Reading an antibody interface on a CS domain-containing protein, one variant at a time

The target is a CS domain-containing protein from Sauria, and the sequence shown may be one domain of it: SSQVVITVYAKTPLPELSSVKANRTTVDVHIVFEGDKVFQAELELWGVINVQKSAVSLLPSKVEITLQKAPPLTWARLEHPQTEKDSSSDHSVY
The starting antibody, heavy chain then light chain: VH: EVQLVESGGGLVQPGGSLRLSCAASGFSLKYFEMHWVRQAPGKGLEWVSAISRDGGRTYYADSVKGRFTISRDNSKNTLYLQMNSLRAEDTAVYYCAREYIDYLSNSDGLAVWGQGTLVTVSS VL: DIQMTQSPSSLSASVGDRVTITCQASQDIDNDLNWYQQKPGKAPKLLIYDASKLHTGVPSRFSGSGSGTDFTFTISSLQPEDIATYYCQQGYSSPWTFGQGTKVEIK

In silico complex, binder last:
Amino acid sequence: SSQVVITVYAKTPLPELSSVKANRTTVDVHIVFEGDKVFQAELELWGVINVQKSAVSLLPSKVEITLQKAPPLTWARLEHPQTEKDSSSDHSVY
Amino acid sequence: EVQLVESGGGLVQPGGSLRLSCAASGFSLKYFEMHWVRQAPGKGLEWVSAISRDGGRTYYADSVKGRFTISRDNSKNTLYLQMNSLRAEDTAVYYCAREYIDYLSNSDGLAVWGQGTLVTVSS
Amino acid sequence: DIQMTQSPSSLSASVGDRVTITCQASQDIDNDLNWYQQKPGKAPKLLIYDASKLHTGVPSRFSGSGSGTDFTFTISSLQPEDIATYYCQQGYSSPWTFGQGTKVEIK
Repeated sequence: SSQVVITVYAKTPLPELSSVKANRTTVDVHIVFEGDKVFQAELELWGVINVQKSAVSLLPSKVEITLQKAPPLTWARLEHPQTEKDSSSDHSVY
Repeated sequence: EVQLVESGGGLVQPGGSLRLSCAASGFSLKYFEMHWVRQAPGKGLEWVSAISRDGGRTYYADSVKGRFTISRDNSKNTLYLQMNSLRAEDTAVYYCAREYIDYLSNSDGLAVWGQGTLVTVSS
Repeated sequence: DIQMTQSPSSLSASVGDRVTITCQASQDIDNDLNWYQQKPGKAPKLLIYDASKLHTGVPSRFSGSGSGTDFTFTISSLQPEDIATYYCQQGYSSPWTFGQGTKVEIK
């Protein structure tokens, strides 16, 4: 499809403390829920997205993050394999 | 009222050390990434350091790497900057700053700032 | 490191004038660009984030545009209280960097 949907299930997300930061190739999800619960994920996406056409919906029992693909090609998976260095560390596991 | 208040600035000799504190009030620090930004007298703004919400990731400008350490104590609602091996070029007003939160954005815009604390490194 | 270059370094304009400041990044930063206002002796104030979004409480005469490497900040009608130094800042990658600043004065 032309979209990728990421769904985070938990009670009562708190919009004033939560964020979804995105650029064309990355998404940083930080969702705070009732009871001081946190979901955190940092994703290096397989493909490129259009941030302006993407959206976040906060619902009573979940957060839906809809990413608009650009171009709308099928992705092999959500994330790019972790094979490239992005820091000064040379640690390689697995 | 949301506030950040820096303290710990002062006069120190080259090679000396100083620890800055940033006390947060009106909000819980643990939900926010925090930054230090400095400004030498009569000069522009220079980003110094940032720290993730839980303290697990820290970031530094090249000019301070190996000499400065950012840390946080979320139970005390306080951010710190340990400054070692100070140099004359570290003389500046040091601000702590909090990120703005928006649902879907690229930006780490800094919406809440303290009043700043002056550090003077001089013989 | 991503260098941010502002133009001009300073300007002088009359009340009511349209003021334009540009900011150029040394590499593509998407729209991860913020604008700040700083008055003498005060901490900076966030005006615009994500290149074009107005921060809460900021007057509508301030606006921003651009993406990639070239960004523009505009004051549509300069007011006396807009005398300040303005900075752009990229938040795309560490180390986060500011432009050198643009001093705006009323002539």
Every structure and outcome here is computed, not measured: a model judges how well each interface should hold together. Residues are numbered sequentially along each chain.

The first variant carries two heavy-chain mutations, Y31P + S105I. In the starting design, heavy Y31 in CDR-H1 packs against the target's L17 and V32 and hydrogen-bonds to its D36. Heavy S105, in CDR-H3, uses its backbone to hydrogen-bond with the backbone of target V20 and A22. The pair is predicted to be neutral, so the starting design remains the best design so far. The modelled pose shifts. P31 now only grazes target E16, and I105 has no lasting contact. Heavy K30 moves its salt bridge from target D36 to E16 and packs on L17, while heavy R53 trades a hydrogen bond to S19 for one to the backbone of P15. These new contacts may offset the lost ones, which would fit the unchanged prediction.

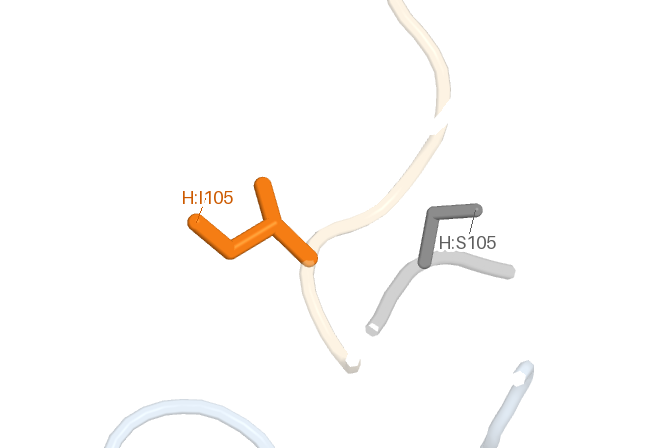
Heavy S105I in close-up, with the old side chain gray and the new one orange; no target residue is close enough to be drawn in blue. In every panel, a dashed line is a polar contact in that particular model; the discussion ignores those that don't recur across predictions.

A single light-chain mutation, P95S, makes up the second variant. P95 sits in CDR-L3 and has no steady contact with the target. The variant is predicted to bind better, and it becomes the best design so far. S95 doesn't touch the target either. The one recorded gain is elsewhere, a backbone-to-backbone hydrogen bond between heavy L104 and target V20. The contacts don't show how the mutation would bring that about.

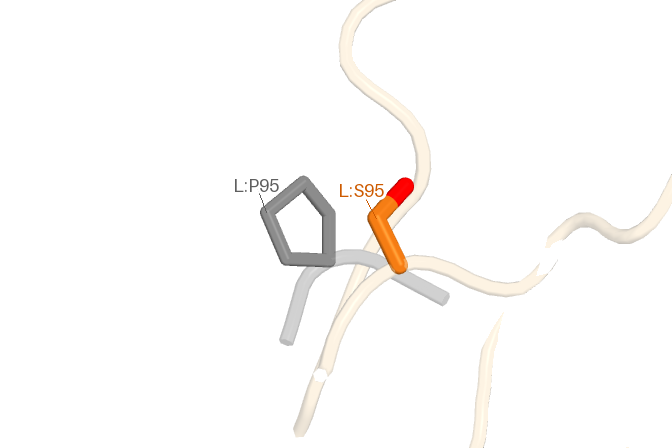
Light P95S in close-up, with no target residue close enough to be drawn.

Two arginines in CDR-H2 change together in heavy R53K + R57Y. R53 hydrogen-bonds to target S19 and packs on H30, while R57 forms a salt bridge with target E42. By the model, this variant is far less likely to bind, and the P95S design is kept. The model doesn't settle on a reliable placement, so there are no new contacts to read. Tyrosine has no charge to pair with E42, which may be part of the problem, but the two mutations can't be separated here.

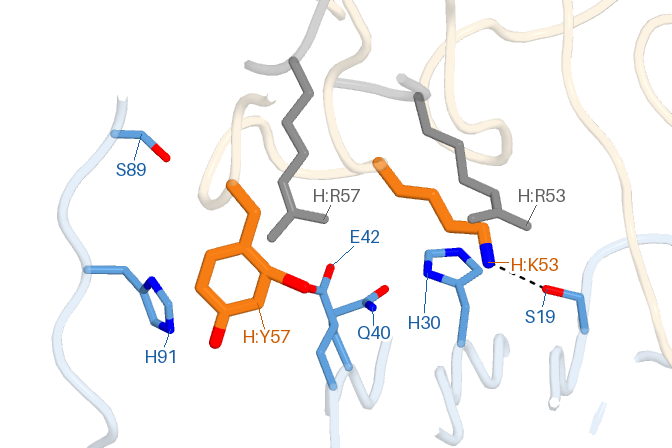
Heavy R53K and R57Y in close-up, with target residues S19, H30, Q40, E42, S89 and H91.

Heavy R57 changes again in R57H + S105Q, this time to histidine. The arginine still starts from its salt bridge with target E42, and S105 from its backbone pairing with V20 and A22. The combination is predicted to be strongly deleterious, and the best design so far doesn't change. Again no dependable arrangement emerges. Histidine is mostly uncharged at neutral pH, so, like tyrosine, it would probably be a weaker partner for E42. The glutamine at 105 may also contribute.

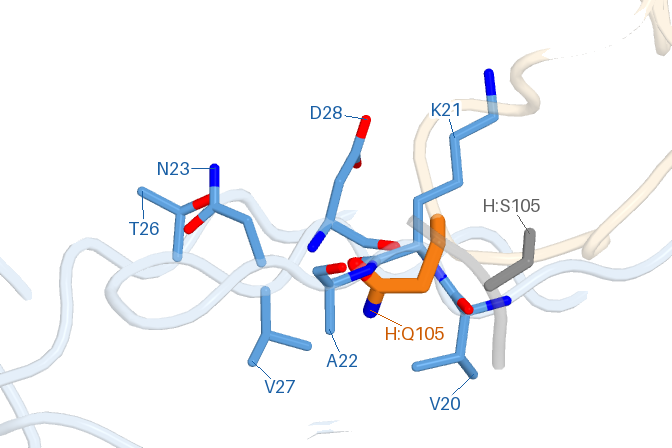
Heavy S105Q laid onto the earlier design's pose, with target residues V20, K21, A22, N23, T26, V27 and D28.

Another variant joins heavy S105Y to two mutations in CDR-L1, light D28N + D30F. S105 has the same backbone pairing as before. Light D28 forms a salt bridge with target R24, and light D30 packs on that same arginine. The model predicts much worse binding, so the P95S design is still the one to build on. It gives no trustworthy placement for the new side chains. Both light-chain mutations remove a negative charge near R24, a plausible cost, though the tyrosine at 105 could be responsible as well.

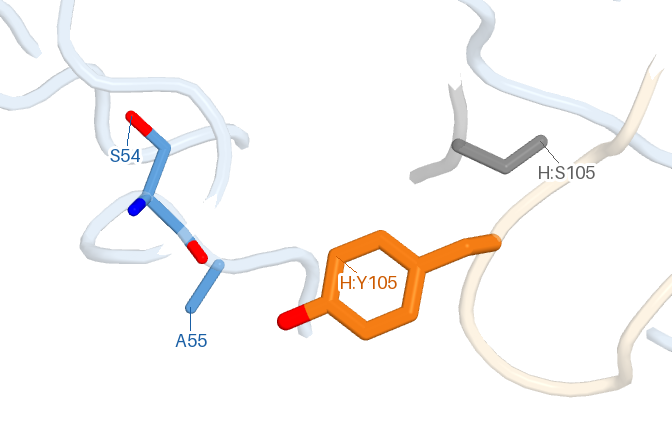
Heavy S105Y laid onto the earlier design's pose, with target residues S54 and A55.

One mutation in each chain comes next: heavy Y103L + light N31L. Heavy Y103, in CDR-H3, packs on target P15, V56 and L58. Light N31, in CDR-L1, makes slight contact with target Q52. Together they are predicted to be beneficial, and this variant becomes the best design so far. L103 keeps V56 and L58, exchanges P15 for S18, and gains a backbone-to-backbone hydrogen bond with V20, while the one from heavy L104 is lost. L31 now packs on Q52. Around them, heavy N106 leaves N23, packs on V51 and hydrogen-bonds to the backbone of A22. Light D30 gains a salt bridge with R24, and heavy I101 loses its contact with S19. Leucine is a natural match for greasy V56 and L58, but the credit belongs to the pair.

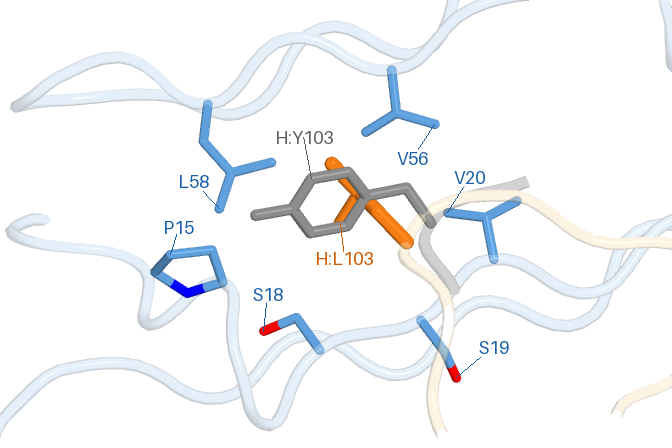
Heavy Y103L in close-up, with target residues P15, S18, S19, V20, V56 and L58.

Three mutations arrive together in heavy I101L + heavy N106V + light Y92F. I101 packs on target L17. N106 packs on V51 and hydrogen-bonds to the backbone of A22. Light Y92, in CDR-L3, lightly touches N23. This variant is more likely to bind, by the model, and replaces the previous best. L101 still packs on L17, V106 still packs on V51, and F92 still lightly touches N23. The hydrogen bond to A22 is gone. A valine facing a valine is a good hydrophobic match, which may compensate, but the contacts don't show which of the three mutations matters.

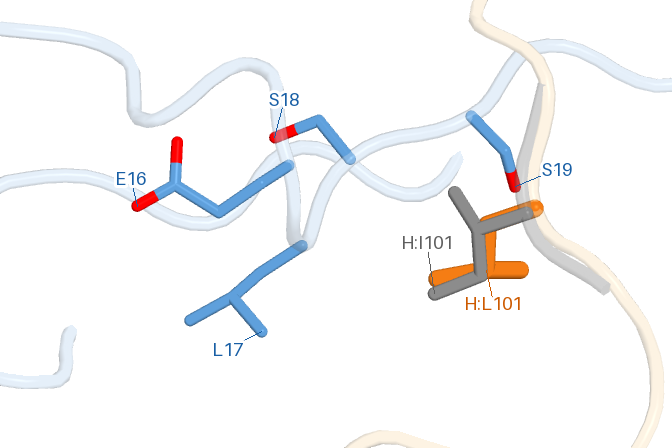
Heavy I101L in close-up, with target residues E16, L17, S18 and S19.

Heavy E99Q + light D32N swaps two acids for their uncharged amide counterparts. E99, in CDR-H3, lies at the edge of contact with target K21, and light D32 in CDR-L1 touches nothing steadily. The change is predicted to be harmful, and the best design so far stays in place. Q99 remains beside K21, and N32 makes a faint contact with N23. Losing a negative charge near the positive K21 is a likely contributor, though D32N can't be ruled out.

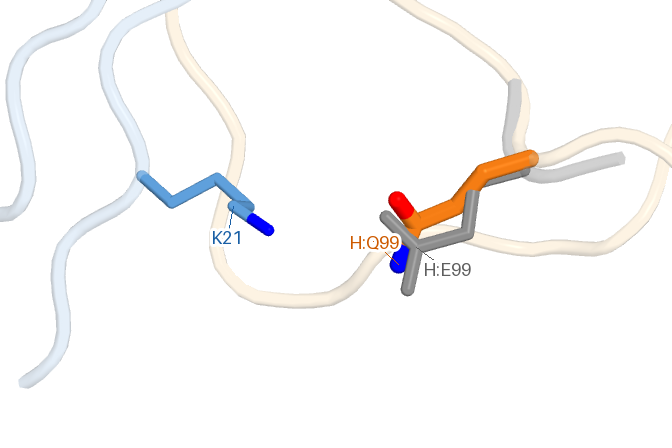
Heavy E99Q in close-up, with target residue K21.

Heavy D102V stands alone. D102 is in CDR-H3 and skims target S18, S19 and V20. The model predicts worse binding, and the mutation isn't carried forward. V102 skims the same three residues, so the contacts don't explain the drop. One possibility is that a charged, polar side chain suits the two serines better than a greasy one.

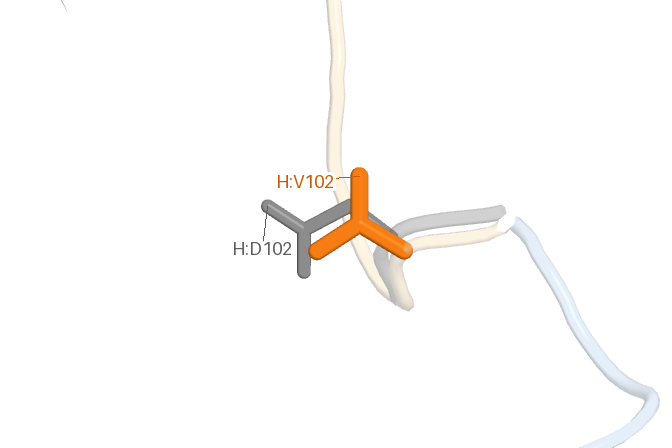
Heavy D102V in close-up, with no target residue close enough to be drawn.

Light L31Y is also a lone mutation, at the CDR-L1 leucine that packs on target Q52. It is predicted to be deleterious, so L31 stays. Y31 still packs on Q52, and heavy R53 even gains a hydrogen bond to S19. Nothing in these contacts accounts for the worse prediction; the larger, more polar ring may simply fit less well.

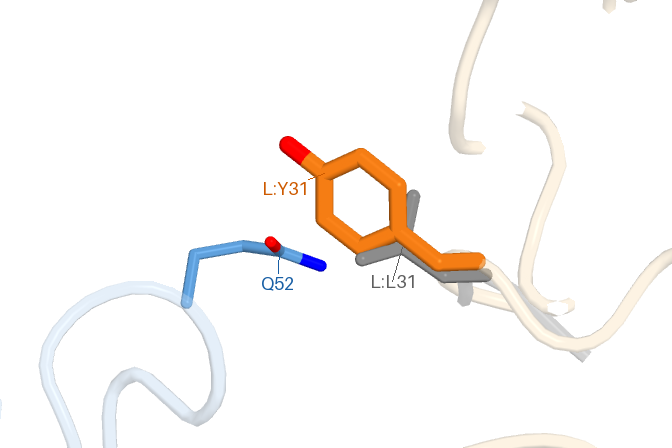
Light L31Y in close-up, with target residue Q52.

In heavy L103G + light W96H, the CDR-H3 leucine that packs on target S18, V56 and L58 and pairs through its backbone with V20 becomes glycine. Light W96, in CDR-L3, has no steady contact with the target. The model rates this variant far less likely to bind, and the best design so far is unchanged. G103 keeps the backbone bond to V20 but loses all the side-chain packing, and H96 still touches nothing. Heavy R53 gains a hydrogen bond to S19 but also sits near the like-charged K21. The missing hydrophobic side chain is the clearest likely cause, though W96H isn't excluded.

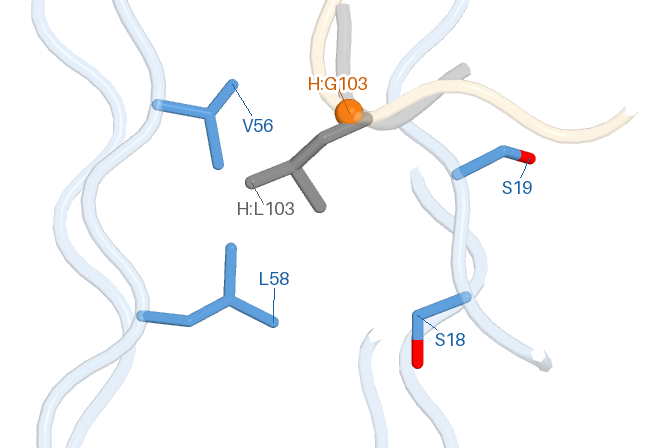
Heavy L103G in close-up, with target residues S18, S19, V56 and L58.

Heavy R53Y tests the CDR-H2 arginine by itself. In the current design R53 packs on target H30 and hydrogen-bonds to it. The mutation is predicted to be very harmful, and R53 is retained. The model finds no stable placement for Y53. Tyrosine is aromatic and could in principle pack on a histidine, but it lacks arginine's charge and its several hydrogen-bonding groups, which may be what this spot needs.

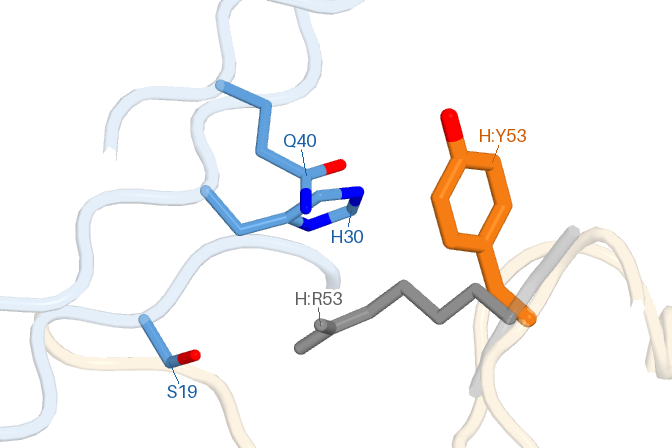
Heavy R53Y laid onto the earlier design's pose, with target residues S19, H30 and Q40.

Lysine returns at that position in heavy R53K + heavy L104N + light L31R. R53 has its H30 contacts, L104 in CDR-H3 packs on target V20, V51, S54, A55 and V56, and light L31 packs on Q52. The prediction is much worse binding, and none of the three is adopted. No believable pose results. Putting polar asparagine into such a largely hydrophobic pocket is a probable cost, but the other two changes may share the blame.

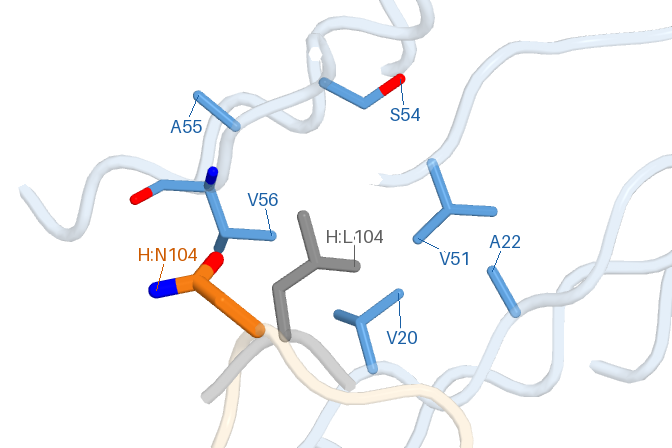
Heavy L104N laid onto the earlier design's pose, with target residues V20, A22, V51, S54, A55 and V56.

Heavy F32Y + light D30R affects one residue in each chain's first loop. Heavy F32 brushes target L17. Light D30 packs on target R24, forms a salt bridge with it, and hydrogen-bonds to its backbone. The pair is predicted to be severely deleterious, so the best design so far holds. The model can't place the changed loops with any certainty. An arginine facing R24 would replace attraction with repulsion, a likely reason, although F32Y was not tried separately.

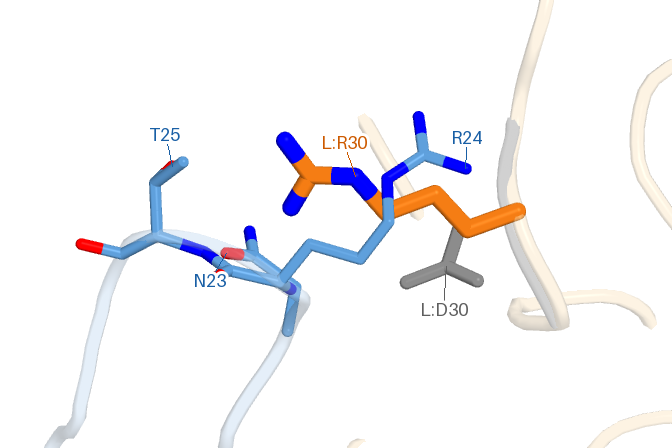
Light D30R laid onto the earlier design's pose, with target residues N23, R24 and T25.

Heavy S28A + heavy L29I + light F92Y combines two CDR-H1 residues that have no steady target contact with a CDR-L3 phenylalanine that lightly touches N23. The set is predicted to be harmless, neither helping nor hurting, and it isn't carried forward. A28 and I29 still make no steady contact, and Y92 touches N23 as lightly as F92 did. With so little changed at the interface, a flat result is unsurprising.

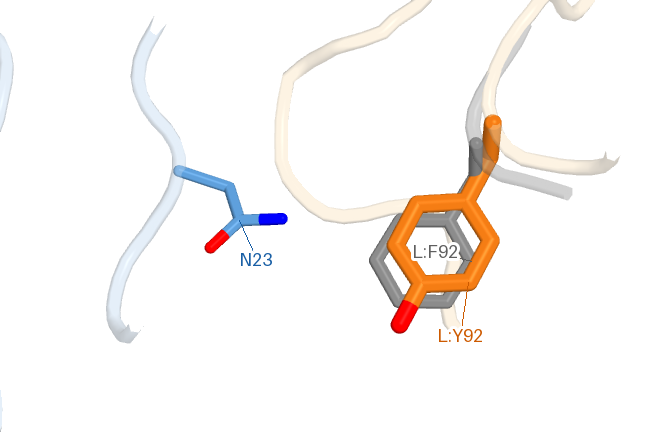
Light F92Y in close-up, with target residue N23.

The best design overall is therefore the one carrying light P95S, heavy Y103L, light N31L, heavy I101L, heavy N106V and light Y92F. It is predicted to bind far better than the starting antibody, though the model is only moderately confident in its interface.

The final antibody, heavy chain then light chain: VH: EVQLVESGGGLVQPGGSLRLSCAASGFSLKYFEMHWVRQAPGKGLEWVSAISRDGGRTYYADSVKGRFTISRDNSKNTLYLQMNSLRAEDTAVYYCAREYLDLLSVSDGLAVWGQGTLVTVSS VL: DIQMTQSPSSLSASVGDRVTITCQASQDIDLDLNWYQQKPGKAPKLLIYDASKLHTGVPSRFSGSGSGTDFTFTISSLQPEDIATYYCQQGFSSSWTFGQGTKVEIK

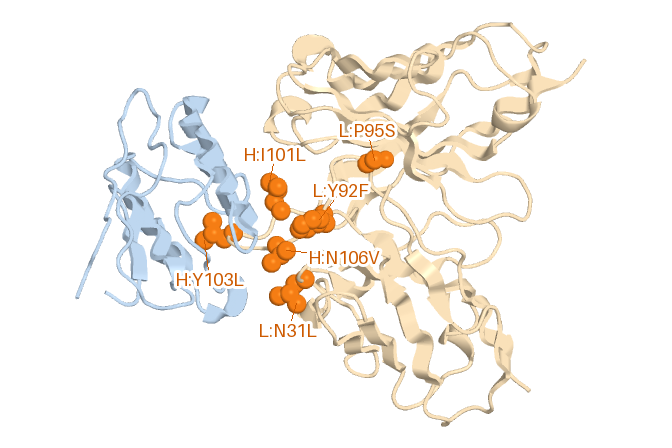
The whole final complex, with the target pale blue, the antibody pale orange, and the side chains that differ from the start shown as orange spheres.

What does this target want from a binder? The predictions favor a greasy CDR-H3 against the target's V20, V51, A55, V56 and L58. Heavy 103 and 104 carry most of that packing, and leucine suits both. Glycine at 103 and asparagine at 104 each appear in a variant predicted to do far worse, but each had company. Valine at heavy 106 and leucine at heavy 101 are reasonable choices beside V51 and L17, though they were only tried together.

Around that core, charge should be matched. Keep arginine at heavy 53, beside H30: tyrosine alone is predicted to be very harmful, and lysine appears only in failing combinations. Arginine at heavy 57 is the sensible partner for E42, since both uncharged or mostly uncharged replacements came in variants that fared badly. Acids at light 28 and 30 suit R24, and a positive charge there is best avoided. An acid at heavy 99 probably helps near K21.

Some positions need a lighter touch. Aspartate is favored over valine at heavy 102, and leucine over tyrosine at light 31, even though the contacts don't say why. Heavy 105 works through its backbone, and its small serine is the safe choice: isoleucine came in a neutral pair, while glutamine and tyrosine came in variants that did much worse. Light 92 seems to tolerate either phenylalanine or tyrosine. Light P95S is a reminder that a residue with no steady target contact can still shift the prediction.